Designing a nanobody against a Streptomyces polyketide cyclase

The target is a polyketide cyclase from an unclassified Streptomyces: MTSTTGEAVVAVSRRIKAPTVDIFRILADPGQHPDFDGSGMLRGGISGVLVSGVGDVFVMRMHYEHYGDYEMNNHVVEYEPDRRIGWEPRPGRGHPDATASGAAWGHRWIFDLLSDGSGATVVTEIFGGSRMPEDKRAQVDSVCAWWQKQMASTLKRLAELCGAR

The starting nanobody, numbered sequentially along its chain, is: QVQLQESGGGLVQAGGSLRLSCTASGRTVSDYDMGWFRQAPGKEREFVATVEWIDGSTDYADSVKGRFTISRDNAKNTVYLQMNSLKPEDTAVYYCAALDGRNRFYGGPEAYWGQGTQVTVSS

Predicted starting complex, target first:
């Protein structure tokens, strides 16, 4: 369990019995994100389009009962093939917080992949909140242990997807 | 945005039971992961129990597993913590919390807290 107190950076790791290339392919494919995200809100990314580098934007189609259908625009901020991928989410079309300026909430999601030399990968899921406003950073810190449990659930689902079925 | 109000705390003898309630206003509890935390004097606030919004699955701290049960009643917009077999070490202020993780990969967490309710377990 890794946390940087006061900077709203929360990380969890899991060893997944799959090579880095297989895991990275899933993470770089927004169409597969609903298969391991447990929120129930994802309706799908753009089919057949892979993330290919920093500066890419992938759109995730979402549904939430109170918003209806909306989109999240995810700006890729880290991309190192088979090692690391990360994005900065921003509210998009149909989201009540969307603005003409496209203002970011200030947080990032990052996945770091480290081969253990046995055909398995240690995957680290990172919530990077250090660029968020102070009050939002304090909220993350106050629920750190709870947030880590939820992040660990995502890694468990990713492991299940890789072990497939 | 969501406002949380705890109730049901009080003084109880060891071995007894209490049921805490957390009533939400402004938003519905089914939109959030709901949880209970507690804080004893001089200690950090610690996780007690959670119920996930998506499928209603629950999880508990090891120290309360088998004795405490979290549940929700969406019609009353309320989350409960049934506390059985209470011990003096369960004495704490208990807080209800709502964690807005509706879009874990694509949104940020927002946490909302109630004011707390005191539980005192006498030996």
């Amino acid at each position: 369990m890794t946390s940087t107190t006061g900077e709203a950076v929360v990380a969890v790791s899991r060893r997944i019995k799959a090579p880095t290339v297989d895991i990275f392919r899933i993470l770089a494919d927004p169409g597969q994100h609903p298969d391991f995200d447990g929120s129930g809100m994802l309706r799908g990314g753009i089919s057949g389009v892979l993330v290919s580098g920093v500066g890419d934007v992938f759109v995730m189609r979402m549904h939430y009962e109170h918003y209806g259908d909306y989109e999240m625009n995810n700006h890729v901020v880290e991309y190192e093939p088979d090692r690391r991928i990360g994005w900065e989410p921003r509210p998009g079309r149909g989201h009540p917080d969307a603005t003409a300026s496209g203002a970011a909430w200030g947080h990032r999601w990052i996945f770091d992949l480290l081969s253990d030399g046995s055909g398995a990968t240690v995957v680290t899921e990172i919530f990077g909140g250090s660029r968020m406003p102070e009050d939002k950073r304090a909220q993350v810190d106050s629920v750190c242990a709870w947030w880590q449990k939820q992040m660990a659930s995502t890694l468990k689902r990713l492991a299940e997807l890789c072990g497939a079925r | 945005q969501v406002q949380l109000q705890e109730s049901g705390g009080g003084l109880v003898q060891a071995g007894g039971s209490l049921r805490l309630s957390c009533t939400a206003s402004g938003r519905t509890v089914s939109d959030y992961d709901m949880g209970w935390f507690r804080q004893a004097p001089g200690k950090e606030r610690e996780f007690v129990a959670t119920v996930e919004w998506i499928d209603g699955s629950t999880d508990y701290a090891d120290s309360v597993k088998g004795r405490f049960t979290i549940s929700r009643d969406n019609a009353k917009n309320t989350v409960y913590l049934q506390m059985n077999s209470l011990k003096p070490e369960d004495t704490a202020v208990y807080y209800c919390a709502a964690l807005d993780g509706r879009n874990r990969f694509y949104g940020g967490p927002e946490a909302y807290w109630g004011q707390g309710t005191q539980v005192t377990v006498s030996s």

All structures and outcomes here are computed predictions, not laboratory measurements.

Problem: Step 1 makes G101D/F105L in the binder's CDR3 loop. Gly101 has no stable contact, while Phe105 rests against target Phe36, Asp37, Trp87, Phe111 and Thr154. Is predicted binding lost?

Solution: No, it improves, and this variant becomes the parent, the design that further changes build on. Leu105 fits against target His33, Phe36, Asp37 and Phe111, adding a backbone hydrogen bond to Asp37. Asp101 only grazes target Gln150. Leucine may suit this largely aromatic pocket better, though either change could be responsible.

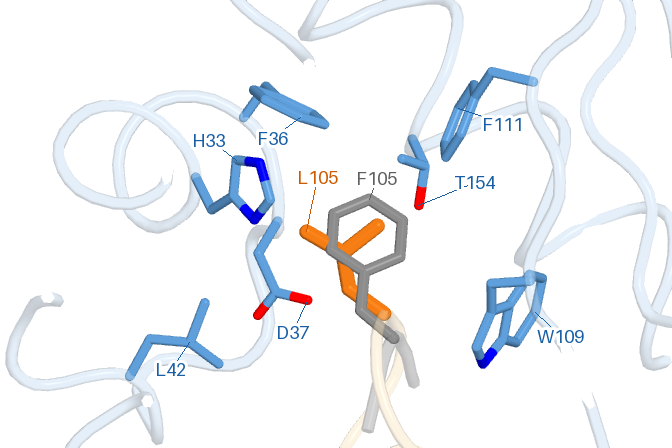
F105L near target His33, Phe36, Asp37 and Phe111, with the old side chain gray, the new one orange and target residues blue. Only one of the repeated predictions is pictured each time, with dashes for its possible hydrogen bonds; the text counts only contacts that most of the models share.

Problem: Step 2 tries R27Y/R104D/G107V. Arg27, in CDR1, contacts target Tyr64 and His66. In CDR3, Arg104 hydrogen-bonds to target Gln150, and the backbones at 104 and 107 bond to target Trp109. Is the binder expected to become less sticky?

Solution: No, it is predicted to be about equally sticky, so the parent stays. Tyr27 brushes target His66, and Val107 meets target Trp105. Asp104 hydrogen-bonds to target Thr154 but approaches the target's Glu125, so repulsion may offset the new contacts.

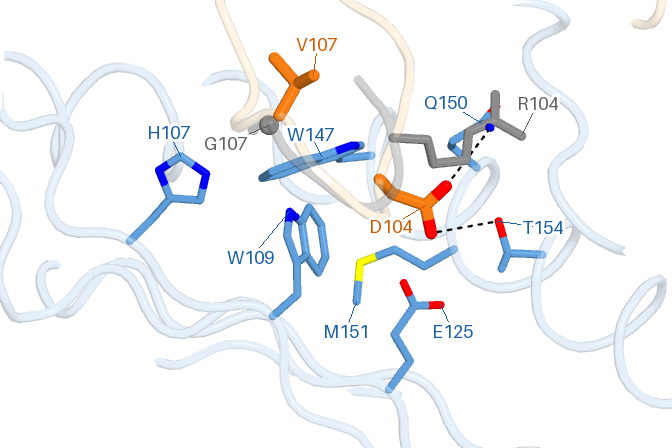
R104D and G107V among target Trp109, Glu125, Gln150 and Thr154.

Problem: Step 3 is M34L/D101E/Y106T. Met34, in CDR1, grazes target Trp146, and Asp101 grazes target Gln150. Tyr106, in CDR3, hydrogen-bonds to target His33 within a pocket that includes Leu42, Phe58, Met60, Met62, Met72 and Trp87. Is this a poorer predicted binder than the parent?

Solution: Yes, it is predicted to be poorer and is dropped. No reliable bound structure emerges, but threonine is probably too short to fill tyrosine's pocket.

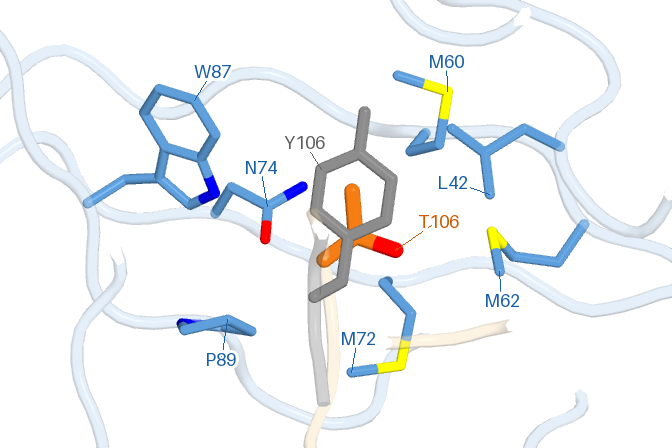
Y106T with target Leu42, Met60, Met62, Met72 and Trp87.

Problem: Step 4 makes M34V/R104Y. Met34 lightly touches target Trp146, while Arg104 bonds to target Gln150 and Trp109 and lies near the target's Arg157. Is modelled binding lost?

Solution: Yes, predicted binding declines, and the parent stays. The variant's placement is too uncertain to show why. A rigid ring may fit badly at 104, or valine may disturb the nanobody's core.

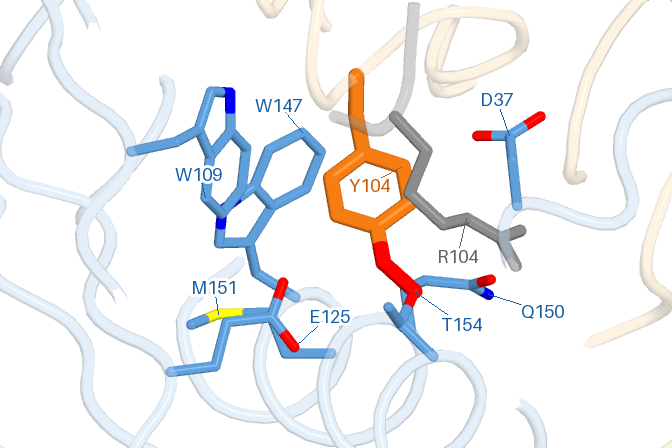
R104Y beside target Asp37, Trp109, Glu125 and Gln150.

Problem: Step 5 tries R104F/L105K. Arg104 bonds to target Gln150, and Leu105 nestles against target His33, Phe36 and Phe111. Does the modelled binder become less sticky?

Solution: Yes, it is predicted to be less sticky and is set aside. Its contacts cannot be assigned with confidence. Burying lysine's charge among aromatic rings is a plausible cost, and a ring at 104 is again suspect.

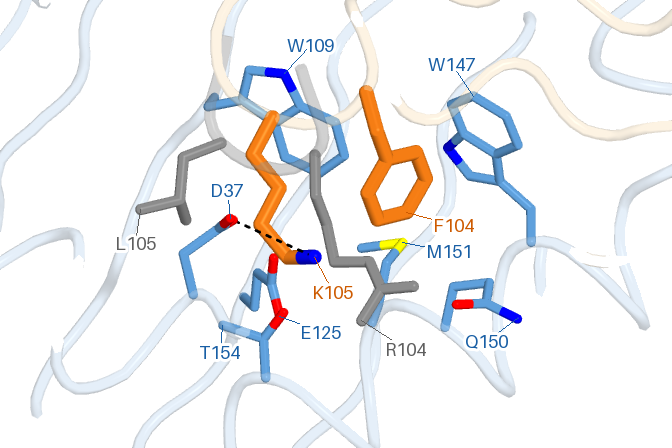
R104F and L105K near target Asp37, Trp109, Gln150 and Thr154.

Problem: Step 6 is Y106W/E110L. Tyr106 occupies the target's methionine-rich pocket, and Glu110, also in CDR3, forms a salt bridge with target Lys136. Should we expect a poorer binder?

Solution: Yes, a far poorer one is predicted, so the parent stays. There is no dependable bound arrangement to inspect. Tryptophan may be too bulky for the pocket, and leucine cannot form the salt bridge.

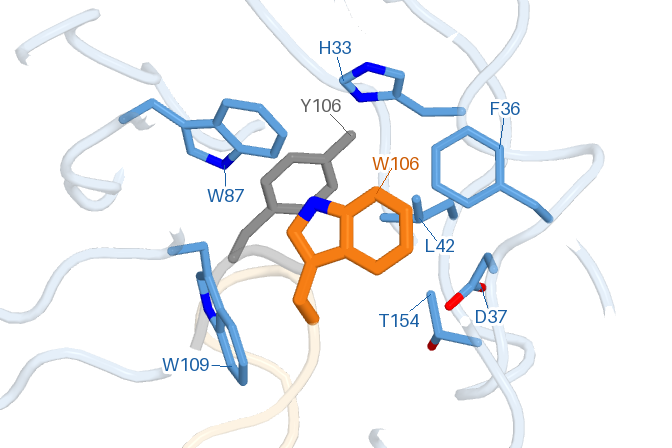
Y106W with target His33, Phe36, Leu42 and Trp87.

Problem: Step 7 makes A97L/G108L in CDR3. Ala97 lies against target Trp146, and Gly108 skims target His107, Phe127 and Trp147. Is predicted binding lost?

Solution: No, it is roughly preserved, and the parent is retained. Leu97 touches target Val143 and Trp146, while Leu108 reaches target Trp105, His107, Met132 and Lys136. Binder Pro109 loses target Val143, but the contacts do not clearly explain why the added packing brings no gain.

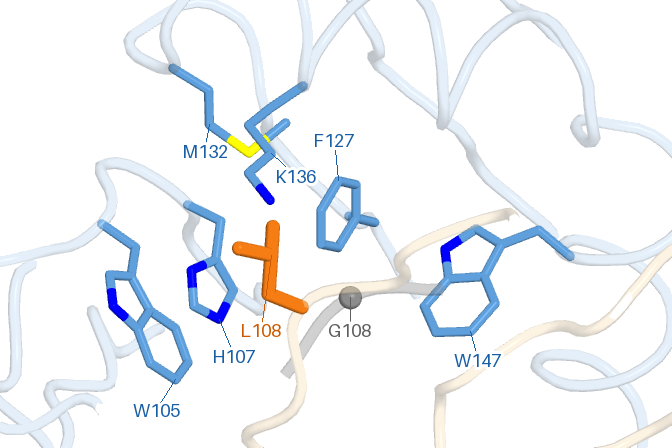
G108L among target Trp105, His107, Met132 and Lys136.

Problem: Step 8 tries W53R/Y106F. Trp53, in CDR2, leans on target Ser39, and Tyr106 bonds to target His33 in the pocket. Is the binder expected to become less sticky?

Solution: Yes, it is predicted to be less sticky, and neither change is kept. The complex is not modelled reliably. Phenylalanine lacks the hydroxyl for bonding to target His33, a likely cost, although Arg53 could also contribute.

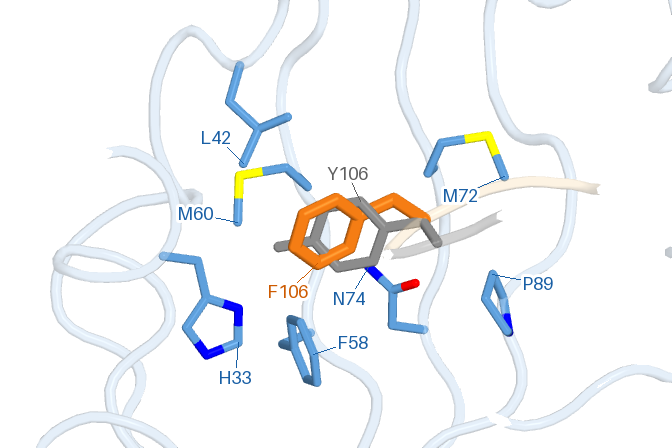
Y106F with target His33, Leu42, Phe58, Met60 and Asn74.

Problem: Step 9 is R102Y/Y106D. Arg102, in CDR3, lies along target Met41 and hydrogen-bonds to target Tyr64, while Tyr106 fills its pocket. Is this a poorer predicted binder?

Solution: Yes, it is computed to be poorer, with no trustworthy placement, and the parent stays. Aspartate would bring a short, charged side chain into mostly nonpolar surroundings, which probably costs more than the change at 102.

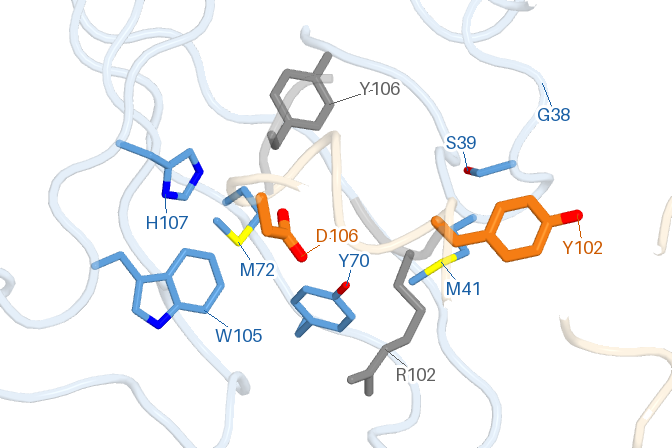
R102Y and Y106D laid onto the parent's pose, near target Met41, Tyr70, Met72 and His107.

Problem: Step 10 makes R102Y/P109Q. Arg102 contacts target Met41 and Tyr64, and Pro109, in CDR3, sits against target Phe127, Val140, Val143 and Trp147. Is modelled binding lost?

Solution: No, predicted binding is about the same, leaving the parent in place. Tyr102 merely brushes target Gln150, and Gln109 keeps only target Trp147. New contacts elsewhere, including a hydrogen bond from binder Asp100 to target Tyr64, may compensate.

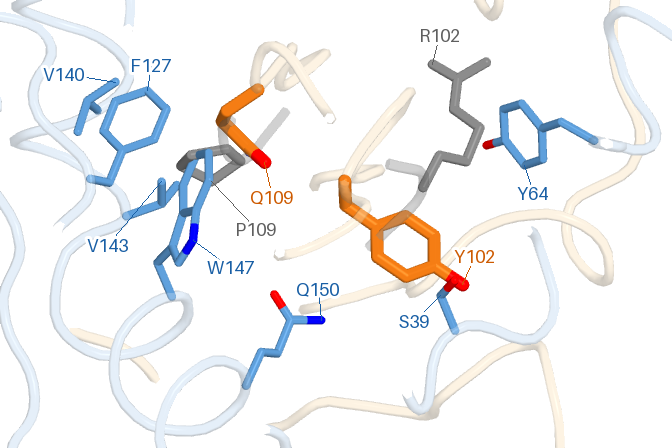
R102Y and P109Q with target Tyr64, Phe127, Val143, Trp147 and Gln150.

Problem: Step 11 tries R102Y/G108P/A111V, all in CDR3. Arg102 touches target Met41 and Tyr64, Gly108 skims target His107 and Phe127, and Ala111 bonds through its backbone to target Gln139. Does the modelled binder become less sticky?

Solution: No, it is predicted to be stickier and becomes the parent. Tyr102 now lies against target Met41, Tyr64 and Tyr67, hydrogen-bonding to the last. Pro108 meets target Trp105, His107, Phe127 and Met132, and Val111 meets target Val143. Added hydrophobic contact and a stiffer loop may both help, but no single change can take the credit.

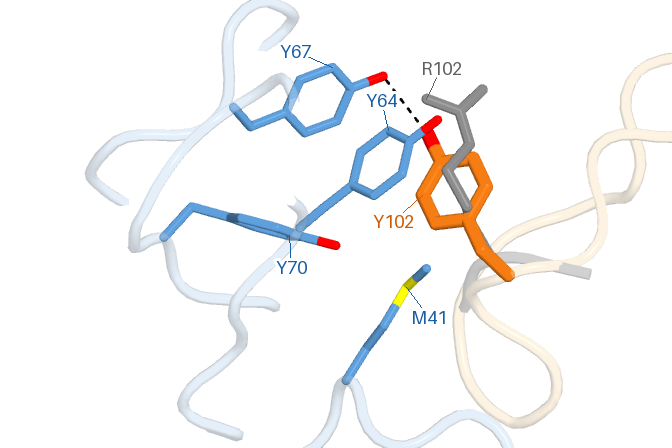
R102Y beside target Met41, Tyr64, Tyr67 and Tyr70.

Problem: Step 12 is W53R/E110D. Trp53 now only grazes target Ser39, and Glu110 pairs with target Lys136. Should we expect a poorer binder than the parent?

Solution: No, a better one is predicted, and both changes carry forward. Arg53 hydrogen-bonds to the backbone of target Ser39, Asp110 keeps the salt bridge, and binder Tyr102 gains contacts with target Tyr70 and His95. The added contacts may explain the gain, which also casts more suspicion on Y106F in step 8.

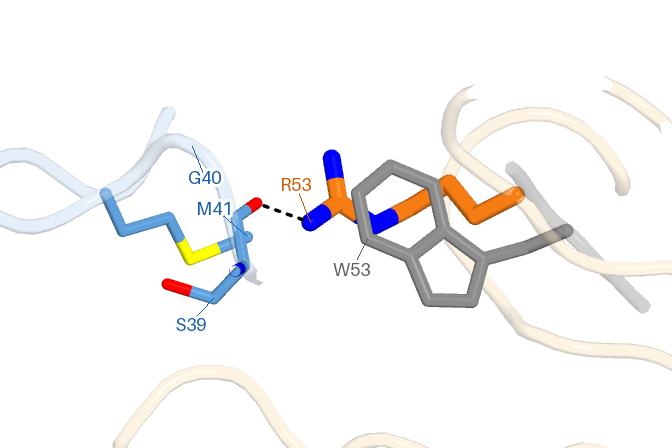
W53R next to target Ser39, Gly40 and Met41.

Problem: Step 13 makes R53H/Y106L. Arg53 bonds to the backbone of target Ser39, and Tyr106 spans the pocket to target His33. Is predicted binding lost?

Solution: Yes, it declines sharply, so the parent stays. His53 makes no lasting contact. Leu106 keeps a backbone bond to target His107, but its packing shrinks to target Met62 and Met72. An underfilled pocket and the missing bond to target His33 probably account for much of the loss.

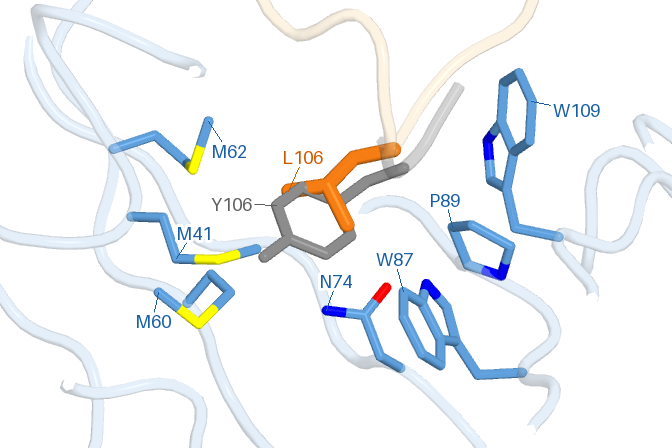
Y106L among target Met60, Met62, Asn74 and Trp87.

Problem: Step 14 tries D101F/Y102A. Asp101 hydrogen-bonds to target Trp147. Tyr102 rests among target Met41, Tyr64, Tyr67 and Tyr70 and bonds to target His95. Is the binder expected to become less sticky?

Solution: Yes, it is predicted to be less sticky and is dropped. Phe101 lies against target Trp147 and Gln150 without the hydrogen bond. Ala102 still contacts the target tyrosines but loses target Met41 and His95. A methyl group is probably a poor substitute for the ring.

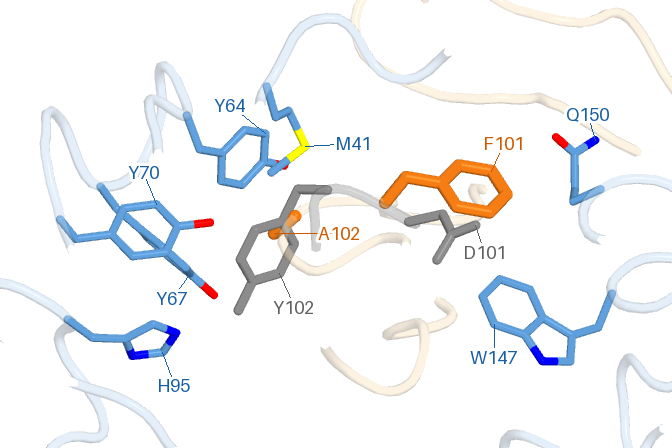
D101F and Y102A with target Tyr64, Tyr67, His95 and Trp147.

Problem: Step 15 is G35D/L105F. Gly35, in CDR1, just reaches target Trp146, and Leu105 sits against target His33, Phe36, Asp37 and Phe111. Is this a poorer predicted binder?

Solution: Yes, it is computed to be far poorer, and the parent stays. Phe105 lacks leucine's backbone bonds to target Asp37 and Trp87. Asp35 finds no stable partner, and binder Phe37 and Thr50 lose target Trp146. Since the starting design accommodates Phe105, a charge beside that tryptophan may be the larger problem.

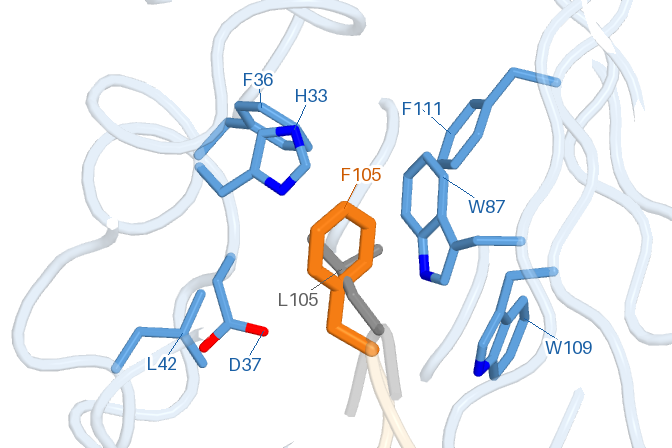
L105F near target His33, Phe36, Trp87 and Phe111.

Problem: Step 16 makes L105G/Y106F. Leu105 contacts target Phe36 and Phe111, while Tyr106 fills the neighboring pocket and bonds to target His33. Is modelled binding lost?

Solution: Yes, predicted binding declines, and neither change is kept. Gly105 retains only a backbone bond to target Trp109. Phe106 remains in the pocket but loses the bond to target His33 and contact with target Phe58, Met62, Met72 and Pro89. Both changes probably loosen the loop's fit.

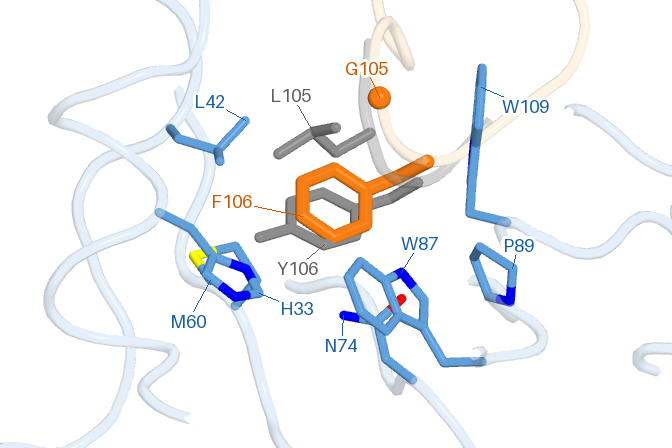
L105G and Y106F with target His33, Leu42, Met60, Trp87 and Trp109.

Problem: Step 17 tries E52S/D55G in CDR2. Glu52 lightly touches target Gln150, Ser153 and Arg157, and Asp55 has no lasting contact. Does the modelled binder become less sticky?

Solution: No, it is predicted to be far stickier and becomes the parent. Ser52 only grazes target Lys149 and Gly55 has no stable partner, so direct contacts do not explain the gain. The binder may settle differently against the target helix: its Asp33, Phe47 and Leu99 gain contacts with target Trp146, Ala145 and Val143, respectively. Meanwhile binder Phe37 and Thr50 give up contacts with target Trp146, and Arg53 loses its bond to target Ser39.

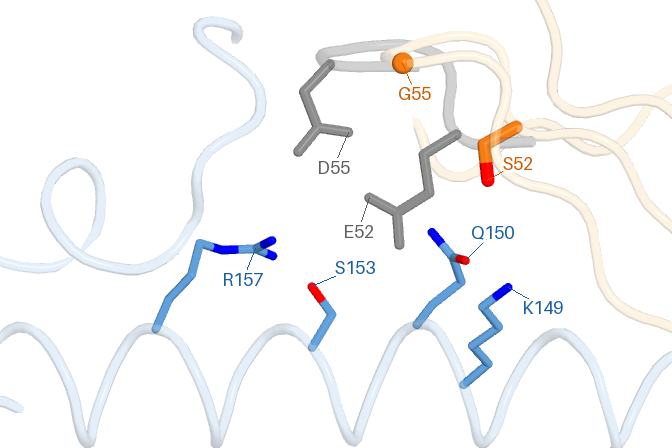
E52S and D55G with target Lys149, Gln150, Ser153 and Arg157.

Problem: Step 18 is R27N/R104G/Y106L. Arg27 rests on target His66, Arg104 now forms a salt bridge with target Asp37, and Tyr106 fills its pocket. Should we expect a poorer binder?

Solution: Yes, a far poorer one is predicted, and the parent stays. Asn27 and Gly104 only brush target His66 and Trp109, respectively, and the Leu106 side chain meets just target Met62. Losing the salt bridge and most of the pocket contacts together is the likely cause.

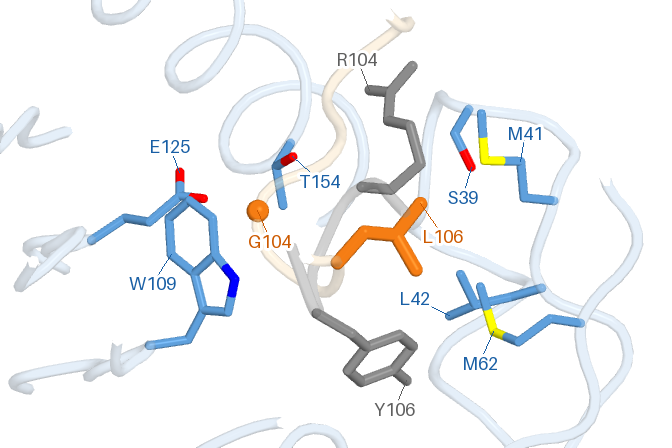
R104G and Y106L among target Ser39, Leu42, Met62 and Trp109.

The best design comes from step 17 and carries E52S/W53R/D55G/G101D/R102Y/F105L/G108P/E110D/A111V. It is predicted to bind far better than the start, with a confidently modelled interface. Its sequence is: QVQLQESGGGLVQAGGSLRLSCTASGRTVSDYDMGWFRQAPGKEREFVATVSRIGGSTDYADSVKGRFTISRDNAKNTVYLQMNSLKPEDTAVYYCAALDDYNRLYGPPDVYWGQGTQVTVSS

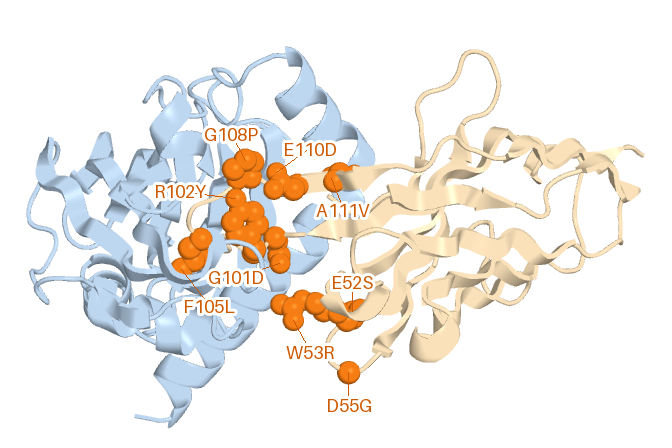
The final complex, with the target pale blue, the binder pale orange and side chains that differ from the start as orange spheres.

The predictions favor a binder whose CDR3 fills this target's aromatic, methionine-rich pocket. Binder Tyr106 appears central, combining a ring for the nonpolar walls with a hydroxyl for target His33. Every variant replacing it fares worse, although each also carries other changes. Around it, the favored binder has leucine at 105 against target His33 and Phe36, tyrosine at 102 among the target's tyrosines, and compact nonpolar residues at 108, 109 and 111. Binder Arg104 pairs with target Asp37, though aspartate at 104 is tolerated in one combination, as is glutamine at 109 in another.

Outside the pocket, the predictions favor hydrophobic cover for target Val143, Ala145 and Trp146, supplied by binder Phe37, Phe47, Leu99 and Trp113, along with small, uncharged residues at binder positions 52 and 55, tested as a pair. With the caution that changes come in groups, the things to avoid in the binder are replacing Tyr106, lysine or glycine at 105, aromatic rings or glycine at 104, alanine at 102, and aspartate at 35 beside target Trp146.